Interviewer: The target is an NAD-dependent epimerase/dehydratase family protein from Actinomycetes, possibly just one domain.

Target sequence: MSEQGSVLVTGAGGVIGAHAAAEYARRPGWRVRGVSRRTPREAGWEHLAVDLRDADAARDGLAAAADTTHLVFGAYAERPTARELSEVNVGMLRHTLDGLAAAGAPLEHVTLYQGGKAYGAHMGFFNTPAKETDP

Starting minibinder: GLKLDIIFPTAKSFIGDIPLTFEIDGIEITVYPPEIPGVSDEELKEIYKNIIENDPLSDFFKVIKEYDKKFLN

Computed backbone of the complex, before any changes:
């Protein structure tokens, strides 16, 4: 199935987000916007410098992304406890969705990246992959 | 409603080529699990449903559910 649309990639200043933004930017038919607190040095996409921890900043900054059909939520803020990690990162997702809703975006799809030791249990559940064929 | 993809990039065993799609509370979810010997597709779906419905991932899913109604369905 061909895909086209307008994708907003949060965390586009980090490794996962920058990779996702670059992948979409290579695809014909996609308008790509990246979001992070700081503008990456060499972004291959339209970038919005927005602090998603701040609800008002997200609402104001995401007004520029009112055509968004797809959200790739790559934003990640490290915190010292699993509880704070969840609260801060879930909060950024909420602020992003609030901003897109306030802008009237026709959002239809969300991608979440989940994992890492800070989230705990599901990493432990899948800690022992079949690795005999690793390159 | 909103469609949801969940990707687990921090462990190679969580990422595979074959998607599994299911629904929780009216939201279509697709995951990309590794092949696990001795585990059927039905068992994998239940495992991922439990992960999504329980902490810590459940808080992200609760937000998705809240906002599903705020976008065109």
């Amino acid at each position: 199935m061909s895909e086209q649309g307008s994708v907003l990639v949060t965390g586009a200043g980090g490794v996962i987000g920058a990779h996702a933004a670059a992948e979409y930017a290579r695809r014909p038919g996609w308008r790509v916007r990246g979001v992070s607190r700081r503008t990456p040095r060499e972004a291959g996409w339209e970038h919005l410098a927005v602090d998603l921890r701040d609800a008002d900043a997200a609402r104001d900054g995401l007004a520029a992304a009112a055509d968004t059909t797809h959200l790739v939520f790559g934003a990640y803020a490290e915190r010292p406890t699993a509880r704070e990690l969840s609260e801060v990162n879930v909060g950024m997702l909420r602020h992003t969705l609030d901003g897109l809703a306030a802008a009237g975006a026709p959002l239809e799809h969300v991608t979440l990246y989940q994992g890492g030791k800070a989230y705990g249990a599901h990493m432990g559940f899948f800690n022992t992959p079949a690795k005999e064929t690793d390159p | 409603g909103l469609k949801l993809d969940i990707i687990f990039p921090t462990a190679k065993s969580f990422i595979g080529d074959i998607p599994l799609t299911f629904e929780i509370d009216g939201i279509e979810i697709t995951v990309y699990p590794p092949e696990i010997p001795g585990v059927s597709d039905e068992e994998l779906k239940e495992i991922y449903k439990n992960i999504i419905e329980n902490d810590p991932l459940s808080d992200f899913f609760k937000v998705i559910k809240e906002y599903d109604k705020k976008f065109l369905n």

How does the binder sit?

Designer: Its first strand pairs with the target backbone from E108 to Q114. Its second helix lays F60, V63 and Y67 along the target helix bearing V90, L93 and L97, while binder E66 forms a salt bridge with target R94. All structures and binding changes here are computed predictions, not observations.

Interviewer: Is D5→N/A11→K expected to keep, gain or lose binding?

Designer: Likely to keep it. In the strand, N5 retains the backbone pairing and trades packing against target H109 for a hydrogen bond to T111. Loop residue K11 only grazes the target. The starting design stays.

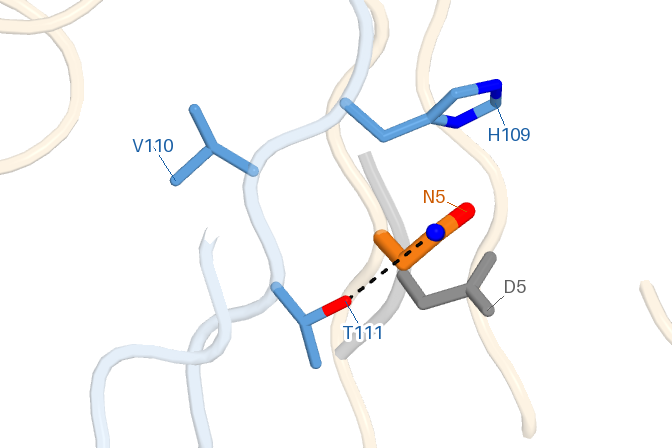
D5→N beside target H109, V110 and T111, with the old side chain gray, the new one orange and target residues blue. Throughout, dashed lines are the polar contacts of just the one model drawn; the text follows the consensus of the predictions, so the two can differ.

Interviewer: Does L2→N/V63→Y disrupt the association?

Designer: Yes, severely, in the prediction, with no reliable placement of the binder. L2 originally rests against target L107 and E108, and V63 against L93 and R94. Lost hydrophobic contact or crowding by tyrosine could be responsible.

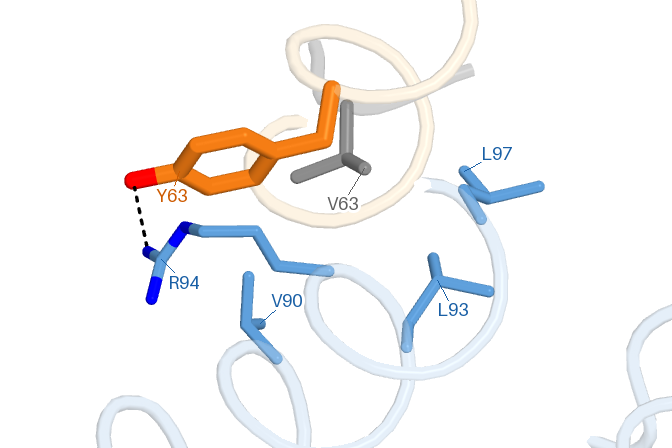
V63→Y with target V90, L93, R94 and L97.

Interviewer: Would D5→T/P9→I/V63→F help or hurt?

Designer: Hurt, the model says. T5 adds a hydrogen bond to target H109, I9 engages Y113 and Q114, and F63 reaches V90 and L97. But binder E66 and Y67 both lose target R94, perhaps because the neighboring ring intrudes.

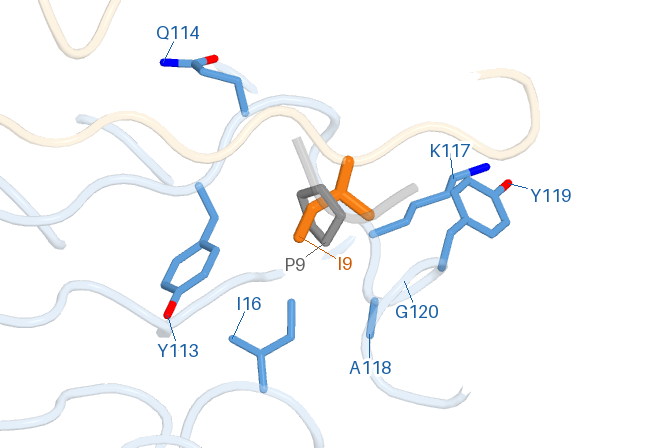
P9→I near target Y113 and Q114, with the old binder laid onto the new pose.

Interviewer: What is expected of F14→L/F60→H?

Designer: Likely to lose binding. Loop position 14 has no stable contact either way. H60 keeps target V90 and L93 but exchanges N89 for Y119, and the binder shifts. Polar histidine may suit this hydrophobic patch less than phenylalanine.

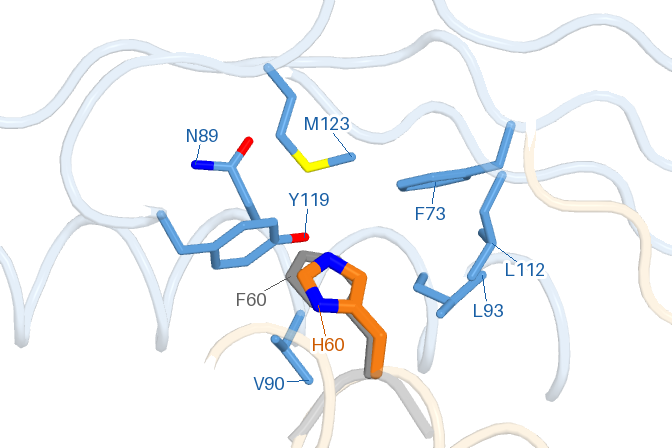
F60→H with target N89, V90, L93 and Y119.

Interviewer: Is F8→P/L57→T/I64→L disruptive?

Designer: Yes, predicted association weakens, and the pose is different. Binder positions 8 and 57 both leave target Q114, P8 meeting V15, I16 and H19 instead, while L64 holds V110 but not L93. Proline, lacking a backbone NH, may unsettle the strand.

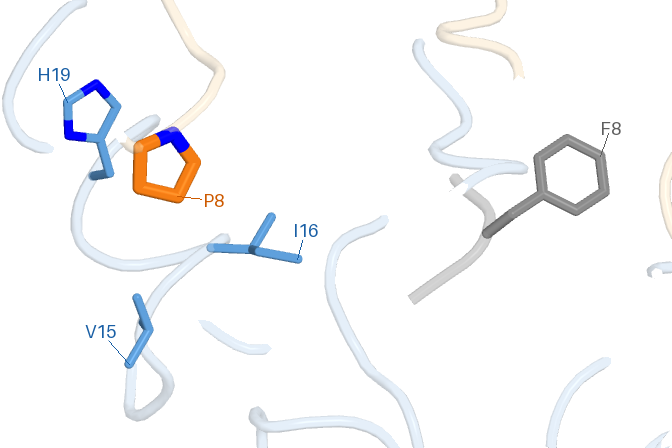
F8→P near target V15, I16 and H19, with the old binder laid onto the new pose.

Interviewer: Does I47→V/Y67→F help or hurt?

Designer: Neither, really, as modelled. Position 47, in the first helix, makes no lasting contact. F67 gives up the hydrogen bond to target D98 but still lies against R94, L97 and D98, suggesting the hydroxyl is dispensable here.

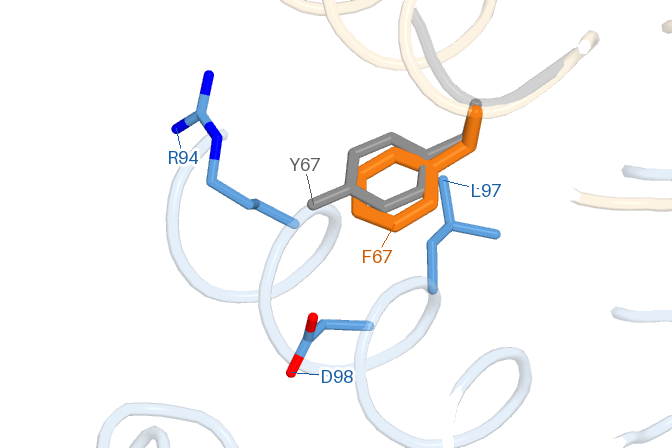
Y67→F with target R94, L97 and D98.

Interviewer: Should I6→T/A11→V/E66→R keep, gain or lose binding?

Designer: Likely to lose a great deal, and the pose is uncertain. E66→R replaces target R94's salt-bridge partner with a like charge. That is a plausible cause, but the strand also changes at I6, which skims target L112 and Q114, as does the loop at noncontacting A11.

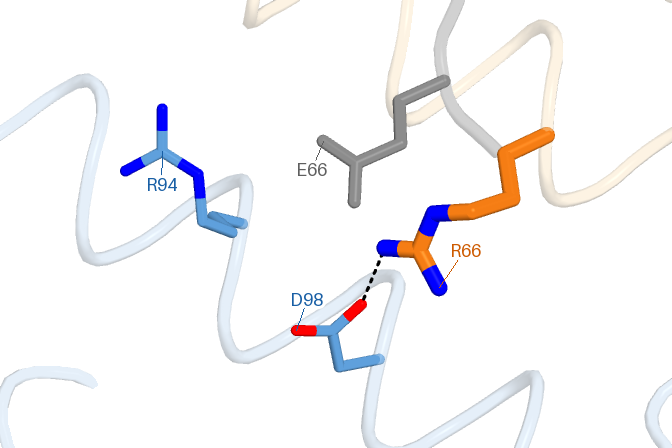
E66→R with target R94 and D98.

Interviewer: Does P9→V/F14→Y/F60→H disrupt the association?

Designer: Yes, badly, by prediction, and no trustworthy pose emerges. Binder P9 originally brushes the target and F14 has no regular contact, whereas F60 sits against target N89, V90 and L93. Both designs containing H60 suffer, though neither isolates it.

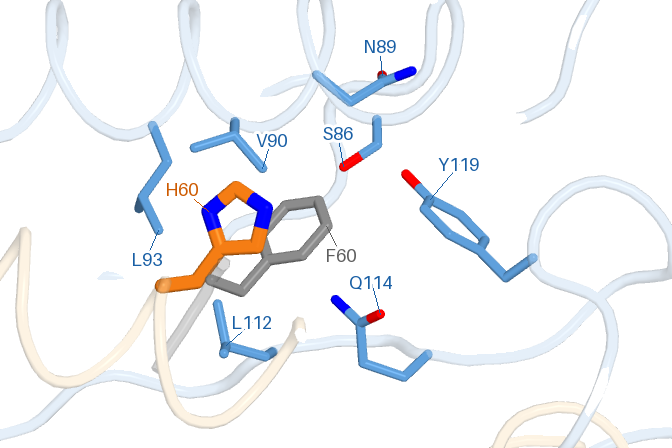
F60→H near target N89, V90 and L93, with the variant laid onto the earlier design's pose.

Interviewer: Would K3→R/L72→V help or hurt?

Designer: Neither, in the model. R3 preserves the strand pairing, adds a salt bridge to target E108 and touches H109, while position 72 stays uninvolved. The extra contacts bring no evident benefit.

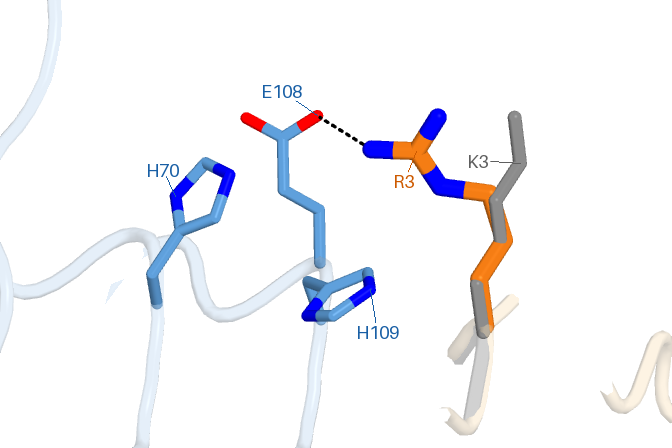
K3→R with target E108 and H109.

Interviewer: What is the expectation for S13→M/F71→H?

Designer: Likely to keep binding. Loop residue M13 finds target F126, while H71 retains A101 but releases L100 and L107. The gain may offset the loss. The starting design remains the best design so far.

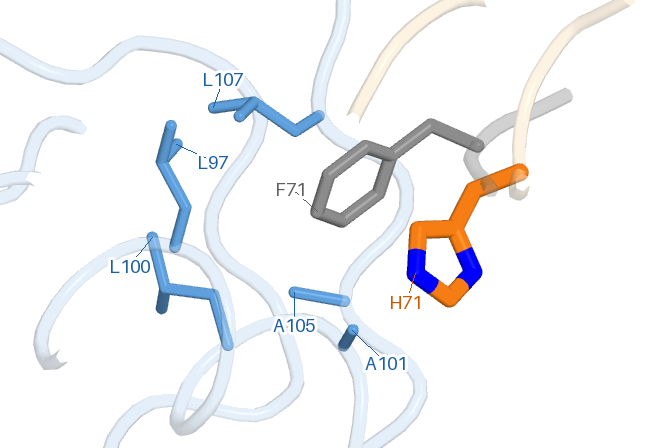
F71→H with target L100, A101 and L107.

Interviewer: Does D5→T/A11→P/F14→L disrupt the association?

Designer: No, predicted association is promoted, making this the best design so far. T5 keeps the pairing and hydrogen-bonds to target H109, and threonine generally suits strands. P11 newly meets target Y119 and may stiffen its loop; L14 still has no steady contact. T5 and L14 also appear in weaker designs, so the credit stays with the combination, which carries forward.

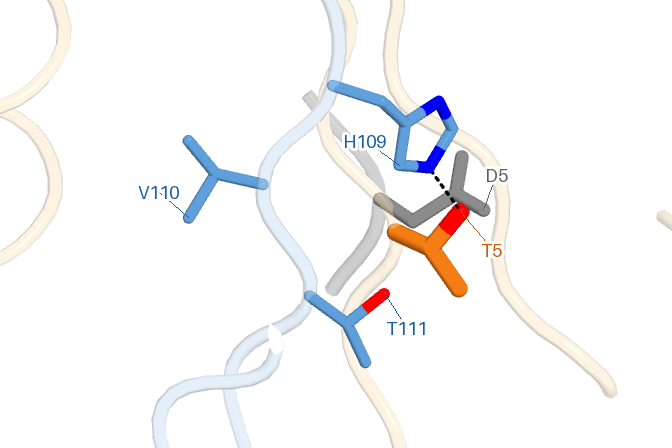
D5→T with target H109, V110 and T111.

Interviewer: On that background, would L57→D/Y67→L help or hurt?

Designer: Hurt, as computed, and the binder shifts. D57 abandons target Q114 and scarcely reaches S86. L67 keeps only L97, losing R94 and D98, which a broad ring probably spans better. A new salt bridge from binder K70 to target D98 does not rescue it.

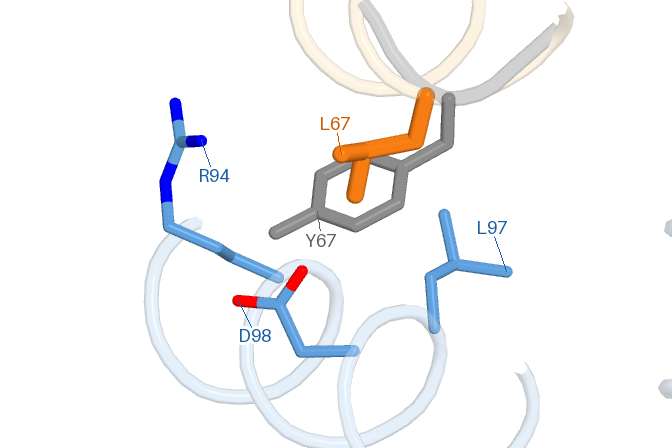
Y67→L with target R94, L97 and D98.

Interviewer: Is L14→E/Y48→W/E66→P expected to keep, gain or lose binding?

Designer: Likely to lose it. E14 finds no stable partner, and W48, in the first helix, just grazes target H122. P66 removes the salt bridge to target R94 and may distort the second helix.

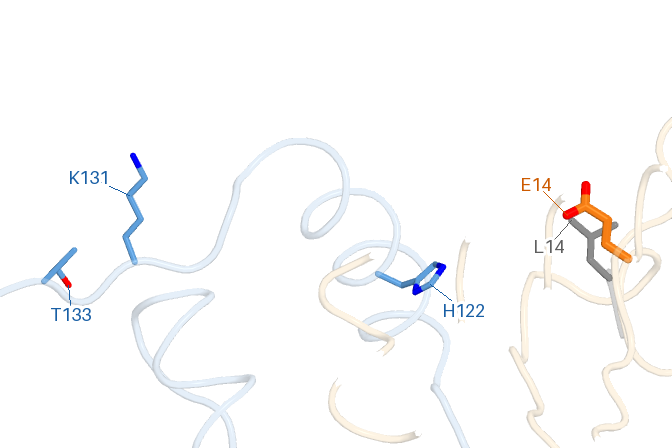
L14→E with target H122, K131 and T133.

Interviewer: Does Y67→F/N73→F disrupt the association?

Designer: Yes, according to the prediction. F67 again keeps its packing without the hydrogen bond to target D98. At the binder's tail, F73 still touches target E108 but cannot make asparagine's hydrogen bonds to the P106 and L107 backbone. Since F67 is tolerated earlier, I suspect the tail, though the background differs.

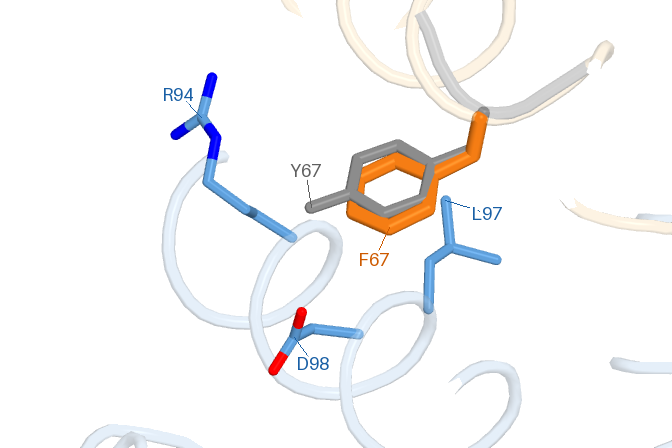
Y67→F with target R94, L97 and D98.

Interviewer: Would T5→I/I6→Q help or hurt?

Designer: Hurt greatly, in the model. I5 keeps the pairing but loses the hydrogen bond to target H109. Q6 gains one to the target L112 backbone, yet the pose shifts and binder L4 leaves target V110. Both polar replacements of I6 occur in much weaker designs, so it may support the binder's fold; its light target contacts explain little.

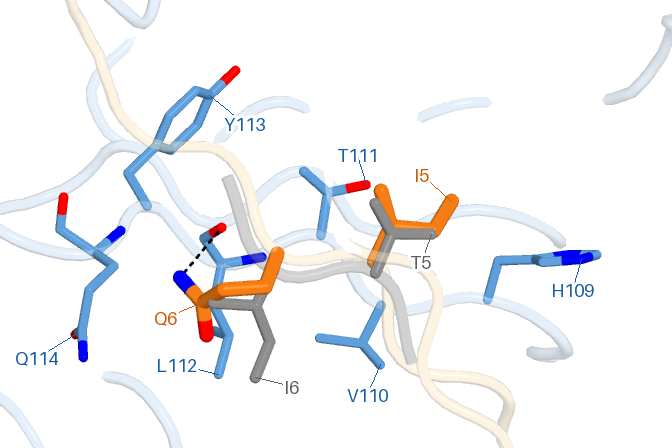
T5→I/I6→Q along target H109 to Q114.

Interviewer: And is E53→I/P56→E expected to keep, gain or lose binding?

Designer: Likely to gain, so it becomes the best design so far. Position 53, in the first helix, has no steady contact before or after. Loop residue P56 only brushes target Q114, whereas E56 lies against Q114 and G115 and hydrogen-bonds to the G115 and G116 backbone. Glycines leave backbone accessible, which may suit a long polar side chain. The pose shifts, and binder Y48 also hydrogen-bonds to target Q114. Neither mutation is tested alone.

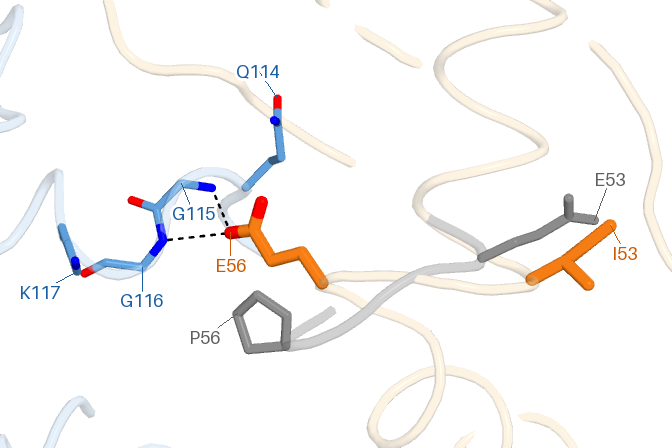
E53→I/P56→E with target Q114, G115 and G116.

Interviewer: Which design is best overall?

Designer: That one, carrying D5→T/A11→P/F14→L/E53→I/P56→E. Its predicted binding is far better than at the start, with a confidently modelled interface.

Final sequence: GLKLTIIFPTPKSLIGDIPLTFEIDGIEITVYPPEIPGVSDEELKEIYKNIIINDELSDFFKVIKEYDKKFLN

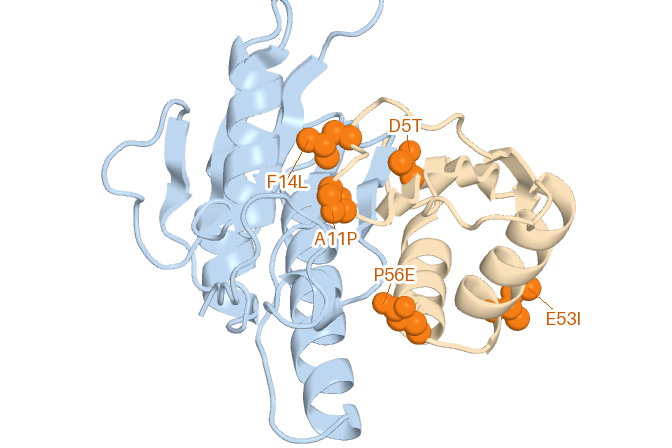
The final complex, with the target pale blue, the binder pale orange and side chains differing from the start as orange spheres.

Interviewer: What does this target want from a binder?

Designer: The predictions favor a strand paired with target E108 to Q114, with threonine at binder position 5 and isoleucine at 6. Against the target helix, they favor hydrophobic F60, compact V63, acidic E66 facing target R94, and an aromatic ring at 67. Around the edges, they favor binder P11 near target F125, L57 against Q114, and E56 and N73 as polar partners for target backbone.

They lean against polar residues at binder position 6, proline at 8, histidine at 60, bulky rings at 63, and losing the acid at 66. Those cautions come from combined mutations, so each is an inference.